Student: Which surface does this 69-residue minibinder cover on its target, the Lachnospiraceae UPF0735 ACT domain-containing protein DIW34_00350?

The target is: MSNPSEYFVVRTKALPEVLKKVVEVKRLLEAEKGLSVAEAADRVGISRSSFYKYKEDILPFYDNSKGKTITLIVQMRDVLGNLAKICSTVSSYNANILTIHQSIPINGIATLTLSIEVREDTSDINAMIHEIEALPNIQYVKILAQESMPG

The starting binder is: GRRERAVREVFAMLQAVVEDIRDNNPESRVGLARQRVALKRFMAEYPDDESLYDLAEALLPMAEKALRQ

Predicted complex (target, then binder):
Amino acid sequence: MSNPSEYFVVRTKALPEVLKKVVEVKRLLEAEKGLSVAEAADRVGISRSSFYKYKEDILPFYDNSKGKTITLIVQMRDVLGNLAKICSTVSSYNANILTIHQSIPINGIATLTLSIEVREDTSDINAMIHEIEALPNIQYVKILAQESMPG
Amino acid sequence: GRRERAVREVFAMLQAVVEDIRDNNPESRVGLARQRVALKRFMAEYPDDESLYDLAEALLPMAEKALRQ
């Protein structure tokens, strides 16, 4: 059934070149503090209008087959209730929490920092993140880093 | 008060469970077994506080899975 929020996963080589360039512009902007969208888009070879058209519609895929660590920042209200749901969700996808740090709630709002181990038996990481984002009273979820596990 | 202490207690148990799963050594496995007992006791003490109960309940399967491995 069609849904405005529906997502598909495709291999990079199946993407139109413009979408690959949108991702590259996003990477440049994250890597170079103070770089403007106009400058980044020009370097990569797309228009600003193309970048803005697609920038919210394409996201990197986090491959759970590589034994990677993912760090999430979650800002939320109803900290205890959501923390329980987050722990249950991560466990249901067979991922391991490696570290968890939660700020003292101020007016019911807290920031949770999670480091999560992606294992061979971990289910769809992107689905896990979207399920967390969909929880009531989640203000936002930001993915900070994806690193290979030390050998 | 009492609830504030309970919140700190369940967060401490969360940290202990996470650390013991990560460390995965004989002492951490003893710790996980202790945390299972402590979590069940905590749930029995706060059966009507949904947030506290649910967080403790979510930690049990994490600890149990780690102990089976």
């Amino acid at each position: 059934m069609s849904n405005p929020s529906e997502y598909f996963v495709v291999r990079t080589k199946a993407l139109p070149e413009v979408l690959k360039k949108v991702v590259e512009v996003k990477r440049l902007l994250e890597a170079e503090k103070g770089l403007s969208v106009a400058e980044a888009a020009d370097r990569v070879g797309i228009s600003r209008s193309s970048f803005y058209k697609y920038k919210e519609d394409i996201l990197p895929f986090y491959d759970n087959s590589k034994g990677k660590t993912i760090t999430l920042i979650v800002q939320m209200r109803d900290v205890l209730g959501n923390l329980a749901k987050i722990c249950s969700t991560v466990s249901s996808y067979n991922a391991n929490i490696l570290t968890i740090h939660q700020s003292i709630p101020i007016n019911g709002i807290a920031t949770l920092t999670l480091s999560i181990e992606v294992r061979e038996d971990t289910s769809d990481i992107n689905a896990m993140i979207h399920e967390i984002e969909a929880l009531p009273n989640i203000q936002y979820v930001k993915i900070l880093a994806q690193e290979s596990m030390p050998g | 008060g009492r609830r504030e202490r309970a919140v700190r207690e369940v967060f401490a148990m969360l940290q202990a469970v996470v650390e013991d799963i990560r460390d995965n050594n004989p002492e951490s496995r003893v710790g996980l077994a202790r945390q299972r007992v402590a979590l069940k006791r905590f749930m029995a003490e706060y059966p009507d506080d949904e947030s506290l109960y649910d967080l403790a309940e979510a930690l049990l399967p994490m600890a149990e899975k780690a102990l089976r491995q």

Tutor: A helix, a neighboring strand and the loop between them. Binder helix 3 lies against the target's Leu80, Leu83 and Ala84, while helix 1 follows the strand from Ile97 to Gln102. All structures and effects here are computed, not measured. Each step alters the best design so far, called the parent.

Student: The binder's Ala58, in helix 3, rests against target Ala84. Does the replacement A58H weaken or strengthen the predicted grip?

Tutor: The predicted grip weakens greatly, and no reliable bound arrangement emerges. Histidine may be too bulky here.

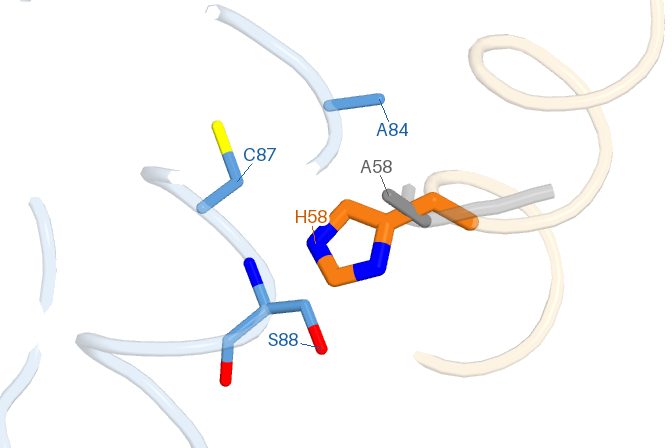
A58H, with the old side chain gray, the new one orange, and target Ala84, Cys87 and Ser88 blue. In every panel, a dashed line is a polar contact in that particular model; a bond that most other predictions lack is treated as absent in the text.

Student: Further along helix 3, Lys65 hydrogen-bonds to target Asn94. Does K65P strengthen modelled binding?

Tutor: No, it is predicted to weaken. Proline keeps no steady target contact, and probably also strains the helix.

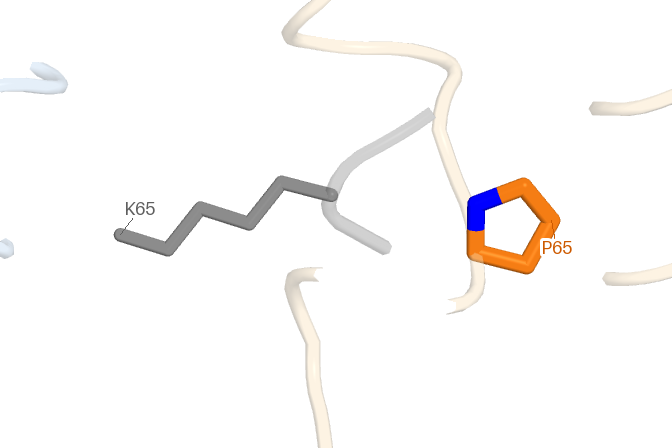
K65P, with the parent overlaid on the new pose and no target residue near enough to draw.

Student: Can I use K65R on that same lysine without expecting to lose binding?

Tutor: Yes, predicted binding improves, making this the new parent. Arg65 lies against target Asn94 and hydrogen-bonds to Asn96. Its longer reach and extra donors likely outweigh repulsion from the target's nearby Arg119.

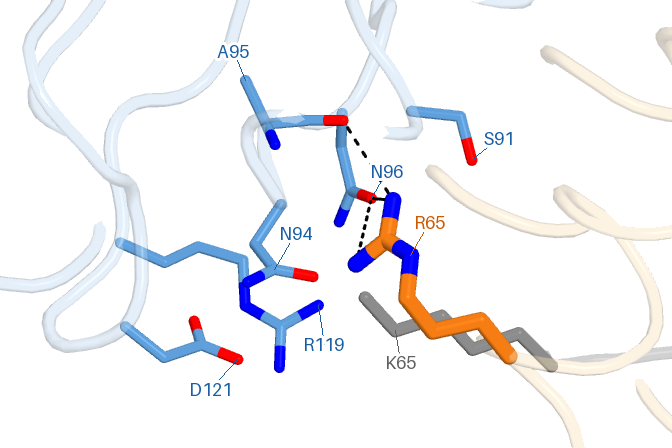
K65R beside target Ser91, Asn94, Ala95, Asn96 and Arg119.

Student: In this parent, Val18 of helix 1 contacts target Ile97, Leu98 and Thr99. True or false: V18F is expected to favor binding.

Tutor: False; predicted binding falls sharply, with no dependable pose. The ring probably cannot fit against the strand.

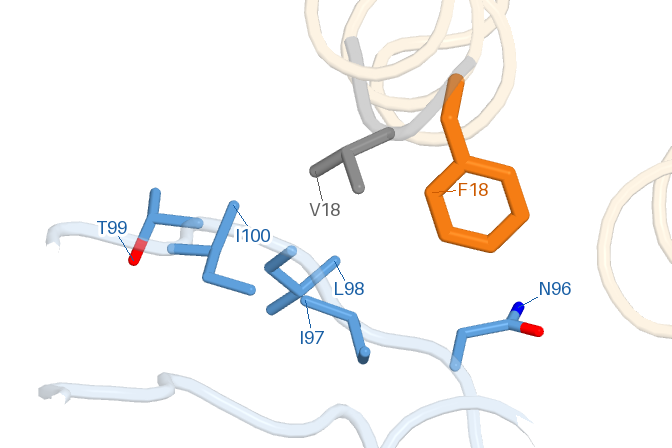
V18F overlaid on the parent's pose, with target Asn96 through Ile100.

Student: Asp54 in helix 3 only grazes target Ala84. Is computed binding enhanced by D54V?

Tutor: No, it is predicted to diminish. Val54 does settle against Ala84, so the contacts don't explain the loss.

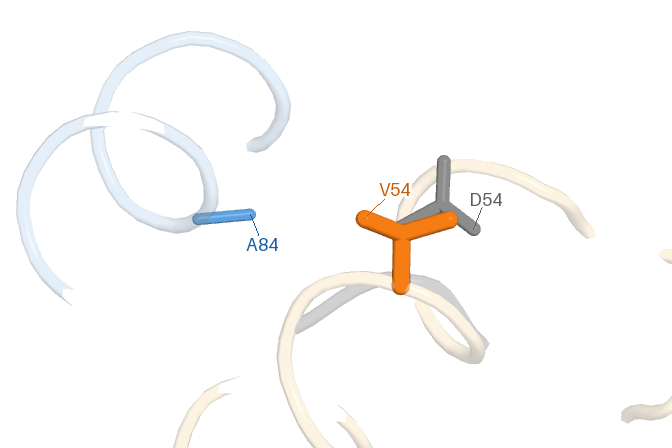
D54V beside target Ala84.

Student: Leu52, also in helix 3, brushes target Leu80. Does L52I loosen or tighten the modelled grip?

Tutor: The predicted grip loosens greatly, and the binder's placement becomes uncertain. Isoleucine branches nearer the backbone, which may disturb the helix or its packing.

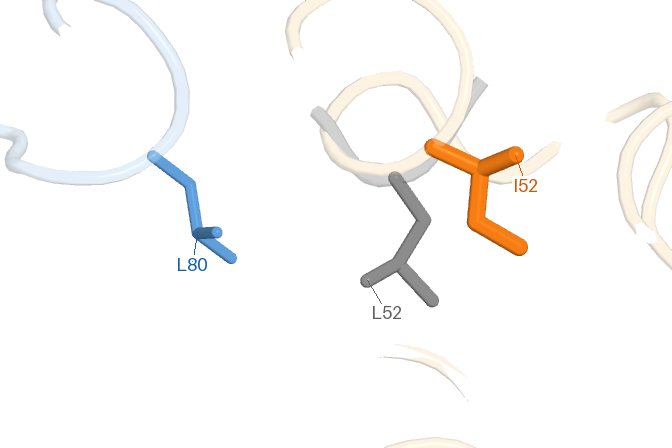
L52I overlaid on the parent's pose, with target Leu80.

Student: Back at binder Ala58, against target Ala84, does A58L strengthen predicted binding?

Tutor: No, modelled binding comes out much weaker, without a trustworthy pose. Leucine suits helices and nonpolar neighbors, so its size is the likelier problem.

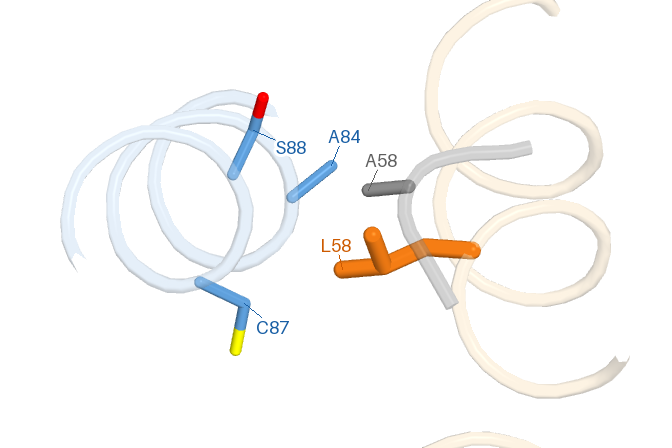
A58L beside target Ala84, Cys87 and Ser88.

Student: Could I put A58T at that Ala84 contact and expect to keep binding?

Tutor: No, predicted binding drops steeply, and no clear complex emerges. Even threonine's short branch may crowd the target helix.

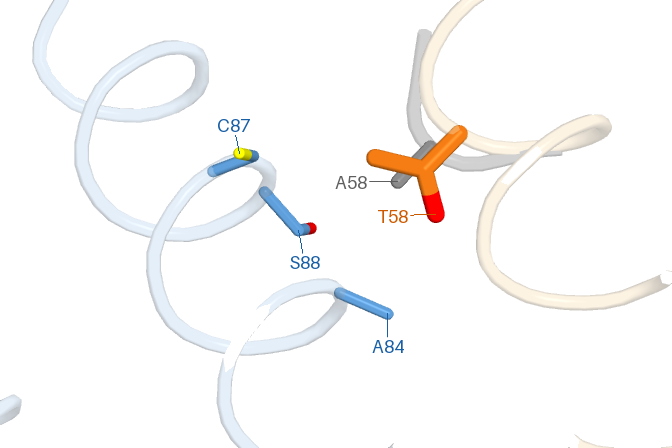
A58T beside target Ala84, Cys87 and Ser88.

Student: The binder's Arg65 touches target Asn94 and bonds to Asn96, near Arg119. True or false: R65D favors modelled binding.

Tutor: False; the prediction disfavors it. Asp65 merely skims Arg119, though binder Leu52 gains contact with target Leu80. An opposite charge apparently cannot make up for the lost asparagine contacts.

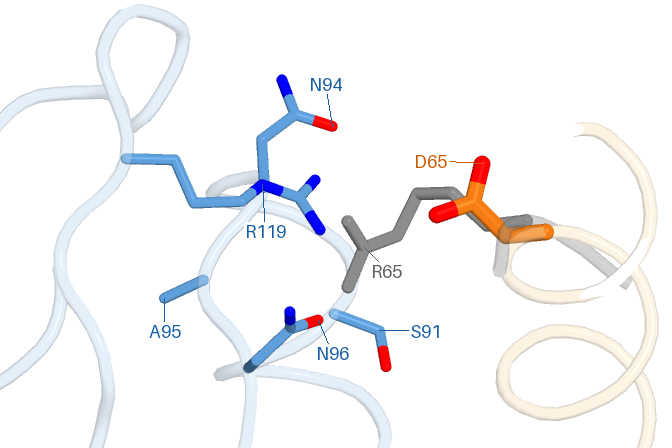
R65D beside target Ser91, Asn94, Ala95, Asn96 and Arg119.

Student: Ile21 in helix 1 scarcely reaches target Asn96. Is predicted binding enhanced by I21H?

Tutor: No, it is predicted to be greatly diminished, with no convincing pose. So faint a contact doesn't explain that; perhaps isoleucine supports the binder's own fold.

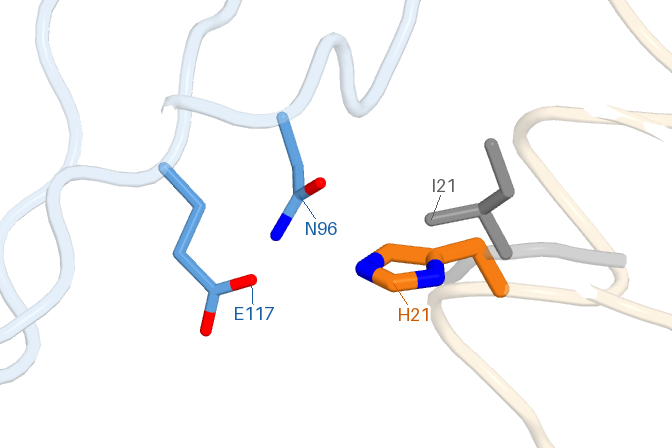
I21H beside target Asn96 and Glu117.

Student: A58K swaps the alanine facing target Ala84 for lysine. Is the computed grip weaker or stronger?

Tutor: Far weaker in the prediction, with the pose unresolved. Lysine is flexible, but probably still needs too much room.

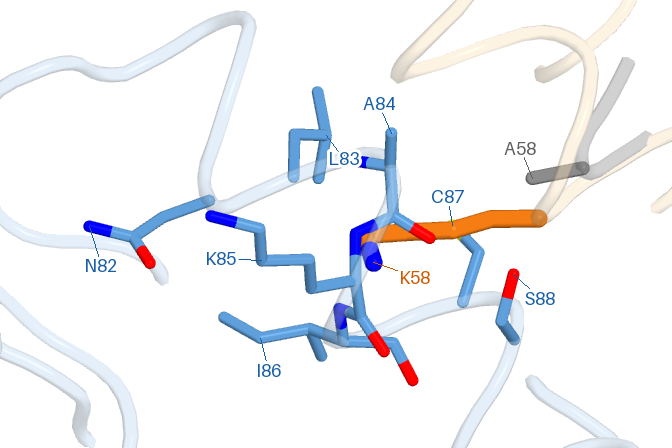
A58K overlaid on the parent's pose, with target Asn82 through Ser88.

Student: Does V18N, replacing the valine against target Ile97, Leu98 and Thr99, strengthen modelled binding?

Tutor: No, predicted binding gets much weaker. Asn18 touches target Thr99 and hydrogen-bonds to the Ile100 backbone, while binder Leu52 and Met62 gain contacts with target Leu80 and Ile97, respectively. But binder Gln15 and Arg22 lose their bonds to the strand's backbone, and binder Ala58 leaves target Ala84. Asparagine may compete with Gln15 for Ile100 and shift the binder.

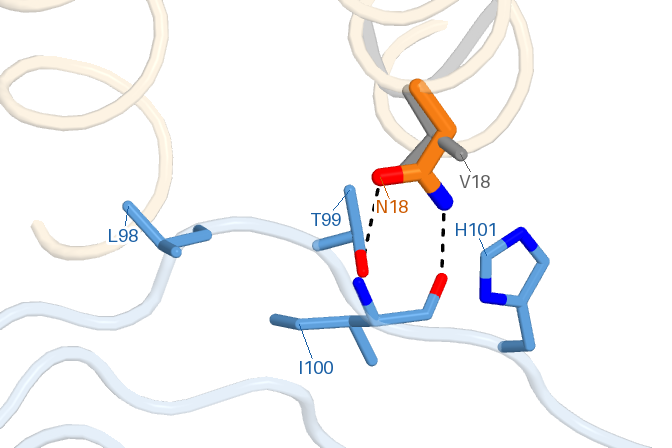
V18N, with the parent overlaid on the new pose, beside target Leu98 through His101.

Student: A58V puts valine where the binder's alanine meets target Ala84. Can I choose it without an expected loss?

Tutor: No, predicted binding falls a long way, and the binder cannot be placed reliably. Two extra methyl groups seem to be more than this spot can hold, even though they are nonpolar.

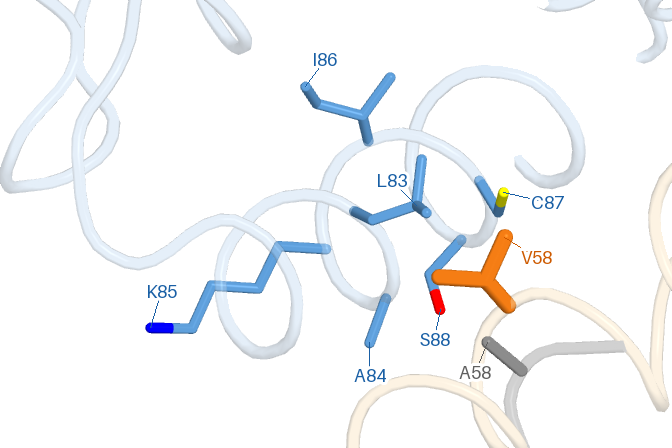
A58V overlaid on the parent's pose, with target Leu83 through Ser88.

Student: Leu55 in helix 3 covers target Leu83 and Ala84. True or false: relative to the parent, L55V favors computed binding.

Tutor: False; modelled binding drops. Val55 keeps Ala84 and meets target Leu80, but seems too short to reach Leu83.

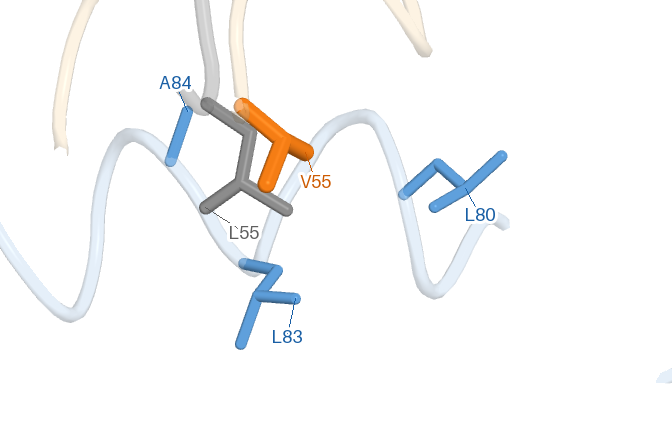
L55V beside target Leu80, Leu83 and Ala84.

Student: Is predicted binding enhanced by A58F, with phenylalanine in place of the alanine on target Ala84?

Tutor: No, it is expected to diminish greatly, and no credible pose appears. The rigid ring probably keeps the binder and target helices from closing together.

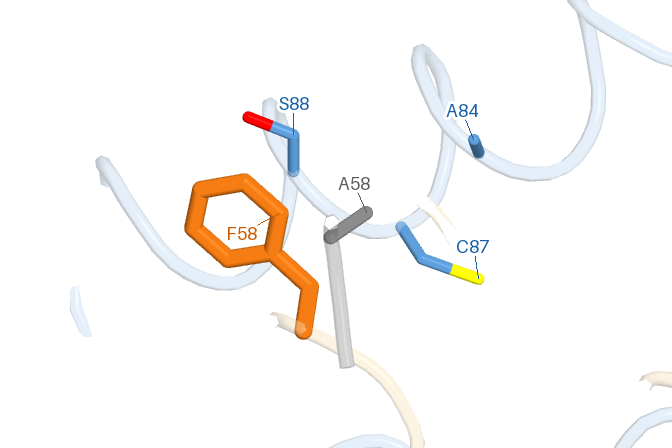
A58F beside target Ala84, Cys87 and Ser88.

Student: L55A shortens the leucine lying on target Leu83 and Ala84. Does that weaken or strengthen the modelled grip?

Tutor: The modelled grip weakens severely, leaving the bound arrangement in doubt. Alanine fares worse than valine did, which suggests that this position needs enough nonpolar bulk to fill the space against the target helix.

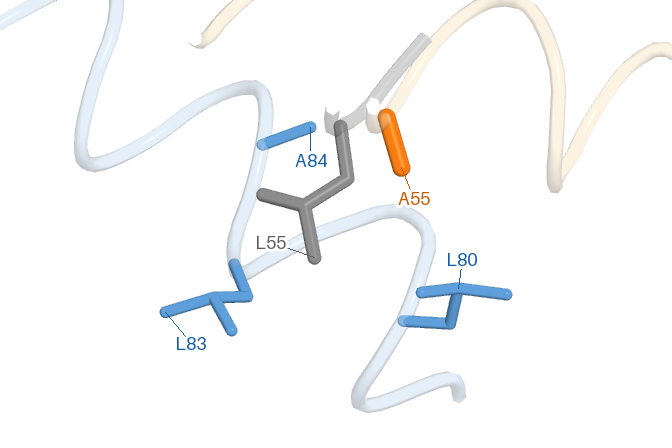
L55A beside target Leu80, Leu83 and Ala84.

Student: Phe11 in helix 1 rests on target Leu80, Leu83 and Gln102. Does F11K strengthen predicted binding?

Tutor: Yes, binding is predicted to strengthen, and this replacement is kept. Lys11 gives up the two leucine contacts but hydrogen-bonds to Gln102, while binder Leu52 settles onto target Leu80. Lysine's amino group likely suits the glutamine better than a ring does, and Leu52 may restore some of the lost packing.

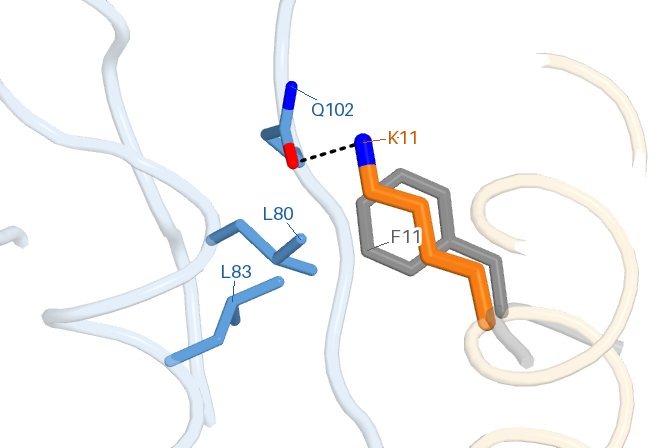
F11K beside target Leu80, Leu83 and Gln102.

Student: Which design comes out best overall?

Tutor: The one carrying K65R and F11K, which is predicted to bind far better than the start, with a confidently modelled interface.

Its sequence is: GRRERAVREVKAMLQAVVEDIRDNNPESRVGLARQRVALKRFMAEYPDDESLYDLAEALLPMAERALRQ

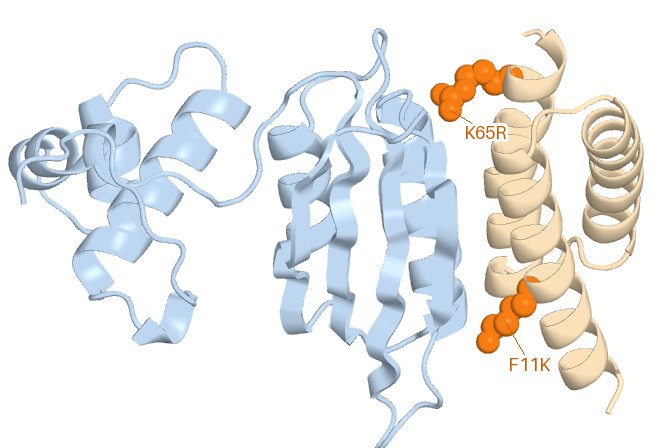
The final complex, with the target pale blue, the binder pale orange, and the side chains from F11K and K65R as orange spheres.

Student: So what does this target want from a binder?

Tutor: The predictions favor a closely fitted nonpolar center with hydrogen bonds around it. On the target helix, binder Ser51 and Leu52 cover Leu80, binder Leu55 spans Leu83 and Ala84, and binder Ala58 tucks against Ala84 and Ser88. Along the target strand, binder Leu14 meets Ile100 and binder Val18 meets Ile97 and Leu98, while binder Gln15 and Arg22 bond to the backbone of Ile100 and Leu98, respectively.

At the edges, the predictions favor long hydrogen-bond donors. Binder Lys11 reaches target Gln102, and in the final design Arg65 bonds to target Asn94, Asn96 and the Ala95 backbone, despite the like charge of Arg119.

They argue most consistently against enlarging binder position 58, whatever the chemistry. They also disfavor shortening Leu55, putting a large ring or a polar amide at 18, and using proline or aspartate at 65. Finally, they favor keeping the binder's Ile21, Leu52 and Asp54 over the replacements tried: a residue that hardly meets the target is not necessarily free to change.